Researcher: The target, a bacterial DUF5619 domain-containing protein, offers a strand edge with backbone hydrogen bonds to satisfy, beside a helix that mixes greasy and charged side chains. How does one minibinder suit both?

Target sequence: MKEIFVTVDGMALDFDTARDIARTLALKMNPHTDEMAWFNRRANQFSPSGIMCRFGDTPGWEQYGKTHGGQRKISVNSGEYVFIFT

Starting binder: GEVEVEVEVEVVFWVSEDGEPIELRREPPLSPEEEPAYVELREAALPVVRKLKRLGAYGVNVRVVRRERVAVPQ

The two are predicted to dock like this:
Amino acid sequence: MKEIFVTVDGMALDFDTARDIARTLALKMNPHTDEMAWFNRRANQFSPSGIMCRFGDTPGWEQYGKTHGGQRKISVNSGEYVFIFT
Amino acid sequence: GEVEVEVEVEVVFWVSEDGEPIELRREPPLSPEEEPAYVELREAALPVVRKLKRLGAYGVNVRVVRRERVAVPQ
């Protein structure tokens, strides 16, 4: 997957703002992209729900992205929020 | 033929209370391999920075880094 890292310094982010940041970037680079997986480190939550939490050394949400056509991974504020897009 | 090289490009904006976001210059200058990736990244990042400004961000640095492997002619 192609990786983009976003650091916003000087303001606090919540999940919804981080997601909006990631979606804005992804759509500008590929207008046909879809968000397919995410991780919220602070809340210890991920999507898709109902998948295995881990596949060996890889988090389940990340493995899902790798095996289901994920093209771009956008990590916000050192991986506090991570989003995978097609 | 082609070889894969790792390209890393970075754009940084400072978000003020008034006016347009200010792009901070990187050093050293970009290489030919980096320039297309930088231009694409800057263009994608600018709407993000403007959105944050509309949300009331001030005195905020927004740093966006793109890291990927690209094929380049030898």
């Amino acid at each position: 997957m192609k990786e983009i890292f976003v650091t916003v310094d000087g303001m606090a982010l919540d999940f919804d703002t981080a997601r909006d940041i990631a979606r804005t970037l992804a759509l500008k680079m590929n207008p046909h992209t879809d968000e397919m997986a995410w991780f919220n480190r602070r809340a210890n939550q991920f999507s898709p729900s109902g998948i295995m939490c881990r596949f060996g050394d890889t988090p389940g949400w990340e493995q899902y992205g790798k095996t289901h056509g994920g093209q771009r991974k956008i990590s916000v504020n050192s991986g506090e929020y991570v989003f995978i897009f097609t | 033929g082609e070889v894969e090289v790792e390209v890393e490009v970075e754009v940084v904006f400072w978000v003020s209370e008034d006016g347009e976001p200010i792009e901070l210059r990187r050093e050293p200058p970009l290489s030919p391999e980096e320039e297309p990736a930088y231009v694409e990244l800057r263009e994608a990042a600018l709407p993000v920075v403007r959105k944050l400004k509309r949300l009331g961000a001030y005195g905020v640095n927004v740093r966006v880094v793109r890291r990927e492997r690209v094929a380049v002619p030898q």

Modeller: The binder's second strand pairs with the target's backbone at Glu3, Phe5, Thr7 and Asp9, while its helix lies against the target's helix. All structures and binding effects here come from prediction, with no laboratory measurement. Each variant builds on the working design, the best so far.

Researcher: What does Gly59→Leu/Glu68→Asp do in that pairing strand?

Modeller: Predicted binding is weaker. The shorter Asp68 only grazes target Lys2, where glutamate packs, and binder Val65 loses its packing on target Phe5. Position 59 hardly meets the target either way. Neither replacement can be singled out, and both are dropped.

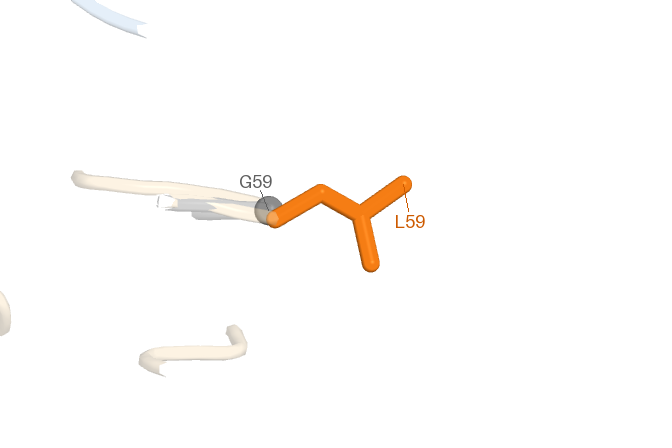
Gly59→Leu, with no target residue near enough to draw; close-ups show old side chains gray, new ones orange and target residues blue. Only one of the repeated predictions is pictured each time, with dashes for its possible hydrogen bonds; the discussion ignores those that don't recur across predictions.

Researcher: And Pro47→Gln/Lys51→His, in the binder's helix?

Modeller: Computed binding is about the same. His51 still rests on target Asp20 but lacks lysine's salt bridge to it and packing on target Thr24. Position 47 stays peripheral. The starting binder remains the working design.

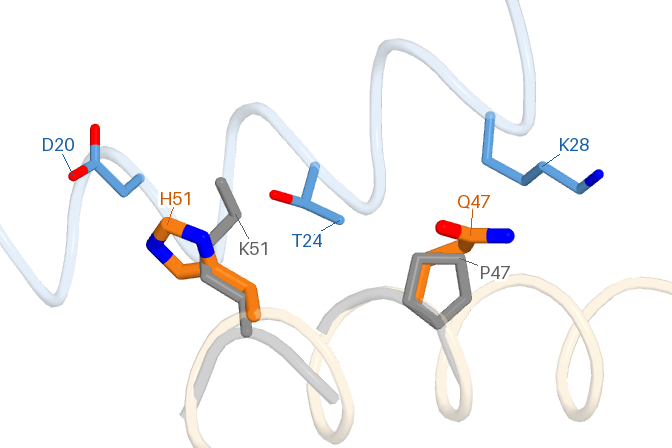
Pro47→Gln/Lys51→His with target Asp20, Thr24 and Lys28.

Researcher: What about Ala57→Phe/Val64→Phe?

Modeller: The modelled interface improves. In the binder's loop, alanine reaches only target Met11, whereas Phe57 also covers Leu13 and Thr17. On the strand, Phe64 keeps valine's contact with target Val6 and adds Leu25. Binder Leu52 loses some packing, but the larger rings probably bury more nonpolar surface. Both carry forward, their separate shares unknown.

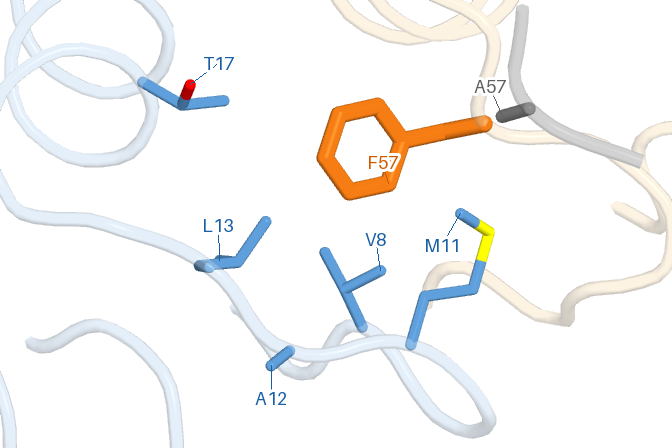
Ala57→Phe with target Val8, Met11, Ala12, Leu13 and Thr17.

Researcher: How does Phe64→Leu/Val65→Thr compare?

Modeller: Predicted binding holds level. Leu64 reaches target Val6 and Leu25 as phenylalanine does, suggesting that aromaticity is unnecessary here. Thr65, branched like valine, keeps the backbone bond and packing with target Phe5. Neither is adopted.

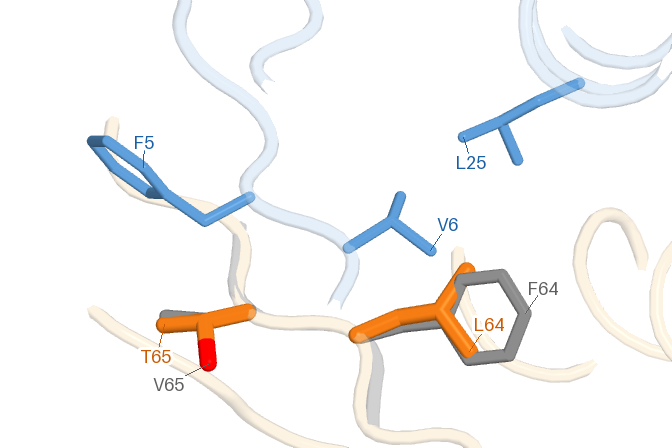
Phe64→Leu/Val65→Thr with target Phe5, Val6 and Leu25.

Researcher: What follows from Lys51→Met/Arg67→Val?

Modeller: There is little change in computed binding. Met51 trades lysine's polar bonds to target Asp20 and Thr24 for added packing on Ile21. Val67 loses arginine's contact with target Phe5 but keeps the backbone bond to Glu3. The working design stands.

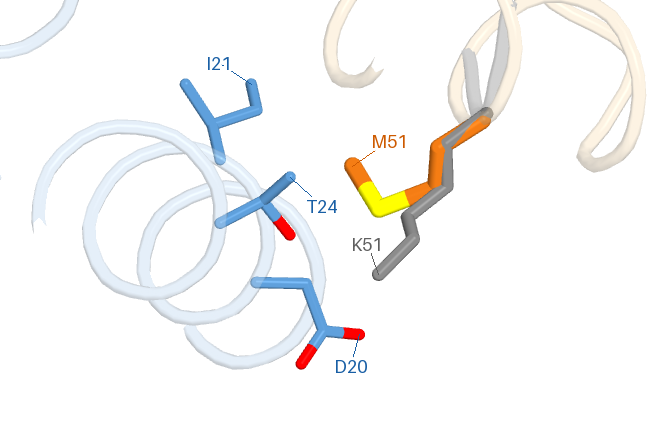
Lys51→Met with target Asp20, Ile21 and Thr24.

Researcher: And Asn61→Val/Val65→Ile, along the strand?

Modeller: The modelled interface is comparable, so neither is kept. Backbone bonds to target Asp9 and Phe5 persist, as does packing on Phe5. Main-chain atoms do the pairing, which may explain the tolerance.

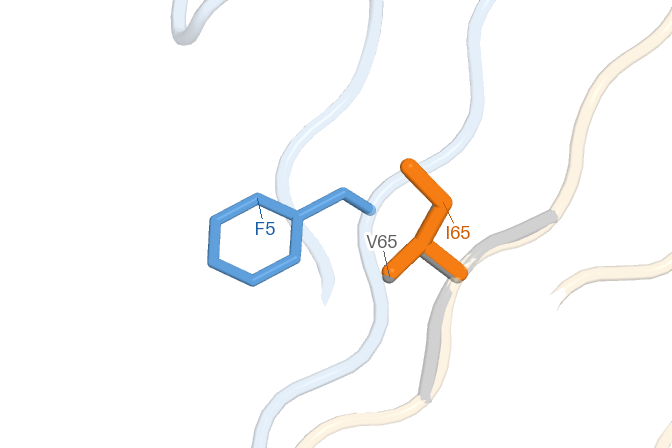
Val65→Ile with target Phe5.

Researcher: What does Asn61→Leu/Glu68→Asp give?

Modeller: Much the same predicted binding, and the same working design. Leu61 retains the backbone bond to target Asp9, while Asp68 again largely withdraws from target Lys2. This hints that Leu59 causes the earlier setback, although the backgrounds differ and its contacts offer no explanation.

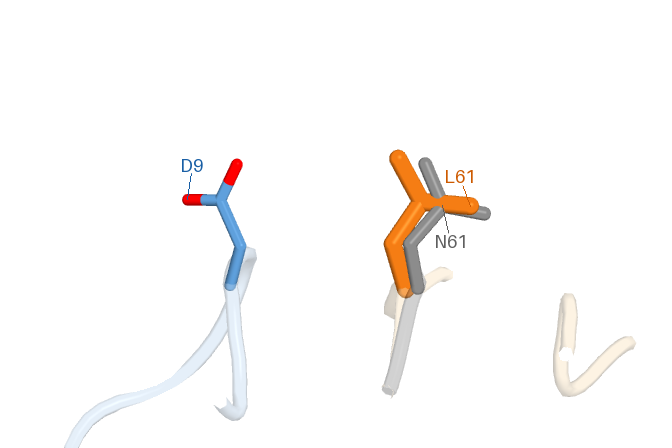
Asn61→Leu with target Asp9.

Researcher: How about Leu55→Tyr/Glu68→Gly?

Modeller: Computed binding goes down, and the variant is dropped. In the helix, Tyr55 settles against target Thr17, which leucine only brushes, and hydrogen-bonds to target Asp20. But Gly68 loses target Lys2, and binder Arg66 now lies near that like charge. Glycine's flexibility may loosen the strand, though tyrosine could also contribute to the decline.

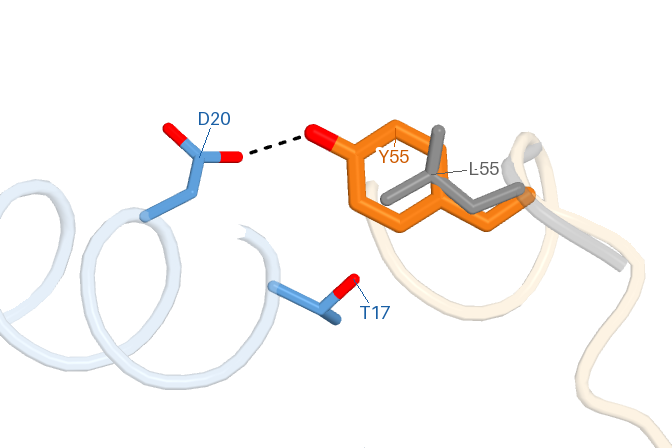
Leu55→Tyr with target Thr17 and Asp20.

Researcher: And Lys51→His/Arg67→Lys?

Modeller: Predicted binding hardly moves. His51 gives up the bonds to target Asp20 and Thr24, again suggesting that the salt bridge is dispensable. Lys67 reproduces arginine's contacts with target Glu3 and Phe5. Neither carries forward.

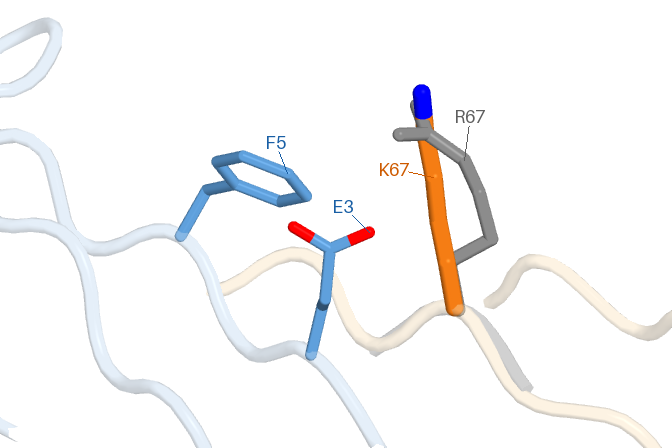
Arg67→Lys with target Glu3 and Phe5.

Researcher: What happens with the binder replacements Glu6→Pro/Arg66→Gln?

Modeller: Predicted binding is stronger. Arg66 packs against target Ile4 and Met29 but sits near the target's positive Arg72. Neutral Gln66 keeps the Ile4 contact, and binder Glu40 gains salt bridges to target Lys2 and Arg72. Relief of repulsion is a plausible cause. Pro6, in the first strand, has no lasting target contact, like the glutamate it replaces, but could act indirectly. Both join the working design.

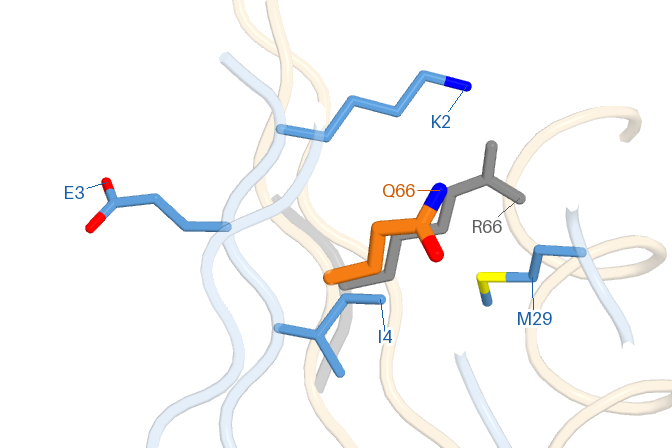
Arg66→Gln with target Lys2, Glu3, Ile4 and Met29.

Researcher: What about Asn61→His/Arg63→His?

Modeller: Computed binding stays level. Both backbone bonds survive, and His63 adds a hydrogen bond to target Asp9, perhaps worth little in competition with water. Neither is retained.

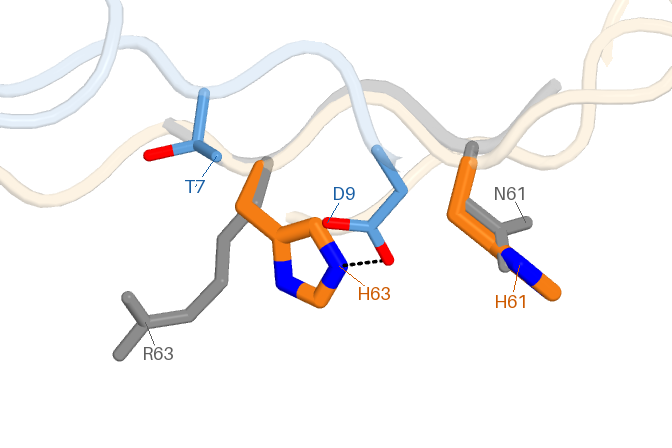
Asn61→His/Arg63→His with target Thr7 and Asp9.

Researcher: And Asn61→Arg/Phe64→Leu?

Modeller: The modelled interface fares about equally. Arg61 exchanges packing on target Asp9 for a salt bridge, without evident net benefit, and Leu64 again spans target Val6 and Leu25. The working design is unchanged.

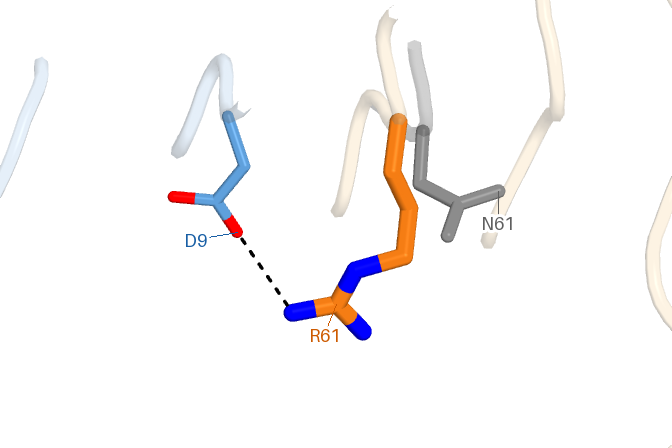
Asn61→Arg with target Asp9.

Researcher: How does Phe57→Leu/Gln66→Asn fare?

Modeller: The modelled interface deteriorates. Leu57 holds target Met11 but loses Leu13 and Thr17. Asn66 still meets target Ile4, yet binder Glu40 loses its salt bridges. Either loss could be responsible, and both replacements are discarded.

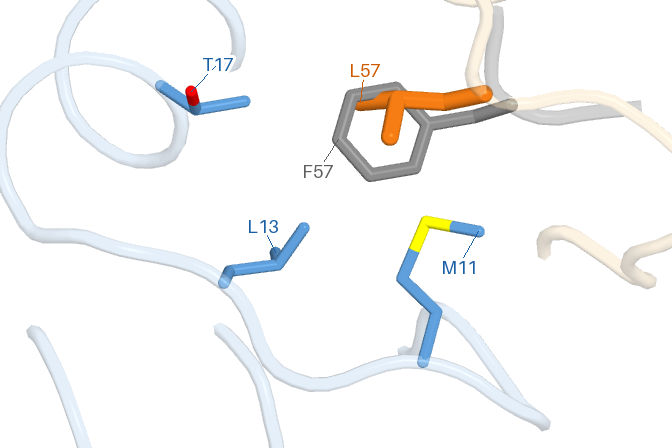
Phe57→Leu with target Met11, Leu13 and Thr17.

Researcher: What comes of Pro47→His/Arg63→His?

Modeller: Predicted binding is similar, and neither is adopted. Pro47 by now rests on target Thr24 and Lys28, while histidine keeps only Lys28. His63 preserves the backbone bond to target Thr7.

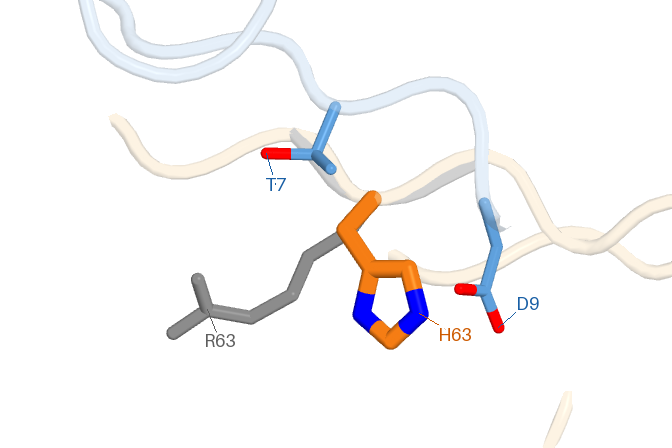
Arg63→His with target Thr7 and Asp9.

Researcher: And Ala44→Met/Arg63→Leu?

Modeller: Computed binding goes down. Met44, in the helix, adds target Ile4 to alanine's contacts with Lys28 and Met29, but binder Glu40 loses its Met29 packing and its bridge to target Arg72. The extra bulk may displace neighbours. Leu63 keeps the backbone bond to target Thr7, though losing arginine might matter too. Both are dropped.

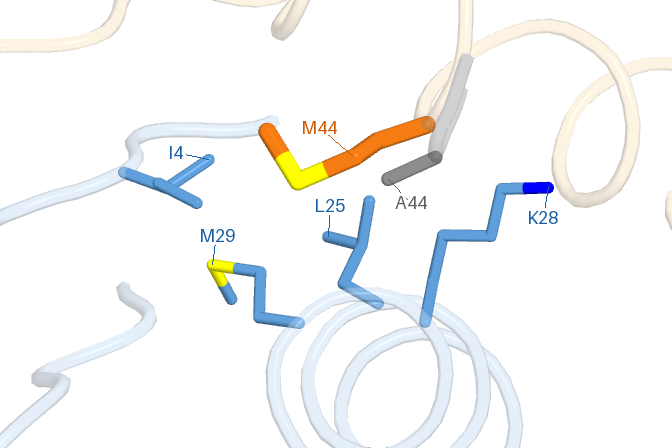
Ala44→Met with target Ile4, Leu25, Lys28 and Met29.

Researcher: What does Ala45→Ile/Lys51→Asn do?

Modeller: It leaves predicted binding about where it is. Like alanine, Ile45 only skims target Leu25 from the helix, and Asn51 forfeits the bonds to target Asp20 and Thr24. Neither is kept.

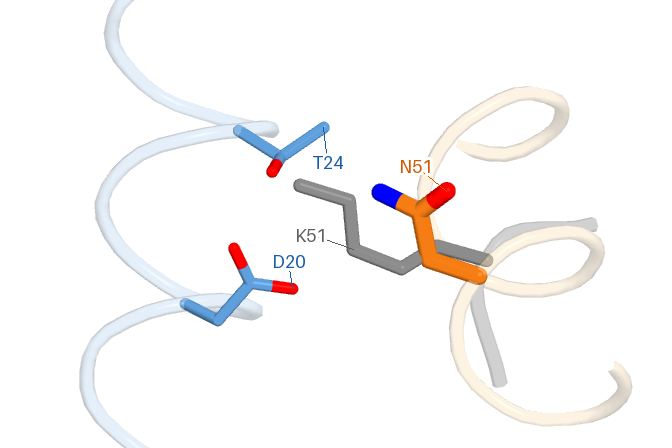
Lys51→Asn with target Asp20 and Thr24.

Researcher: Which design is best overall?

Modeller: The one carrying Glu6→Pro/Ala57→Phe/Val64→Phe/Arg66→Gln. Its predicted binding is stronger than the starting binder's, and its interface is modelled with confidence.

Final binder: GEVEVPVEVEVVFWVSEDGEPIELRREPPLSPEEEPAYVELREAALPVVRKLKRLGFYGVNVRFVQRERVAVPQ

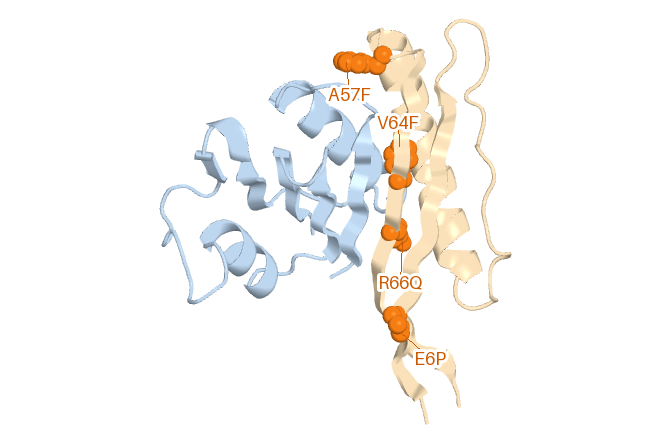
The final complex, with the target pale blue, the binder pale orange and side chains that differ from the start as orange spheres.

Researcher: So what does this target want from a binder?

Modeller: The predictions favor a strand paired to the target's edge through binder positions 61, 63, 65 and 67, where several side chains serve about equally. Around it they favor nonpolar coverage: phenylalanine at 57 over target Met11, Leu13 and Thr17, and phenylalanine or leucine at 64 across target Val6 and Leu25. Binder Val48 and Leu52 also lie against the target's helix, though neither is varied.

Near target Lys2 and Arg72, the favored arrangement is a neutral glutamine at binder position 66, with Glu40 and Glu68 supplying salt bridges. Salt bridges from binder positions 51 and 61 appear optional.

The likely things to avoid in the binder are positive charge or the shorter asparagine at 66, a smaller side chain at 57, bulk at 44 or 59, and Tyr55 together with Gly68. Each of these cautions is inferred from paired replacements.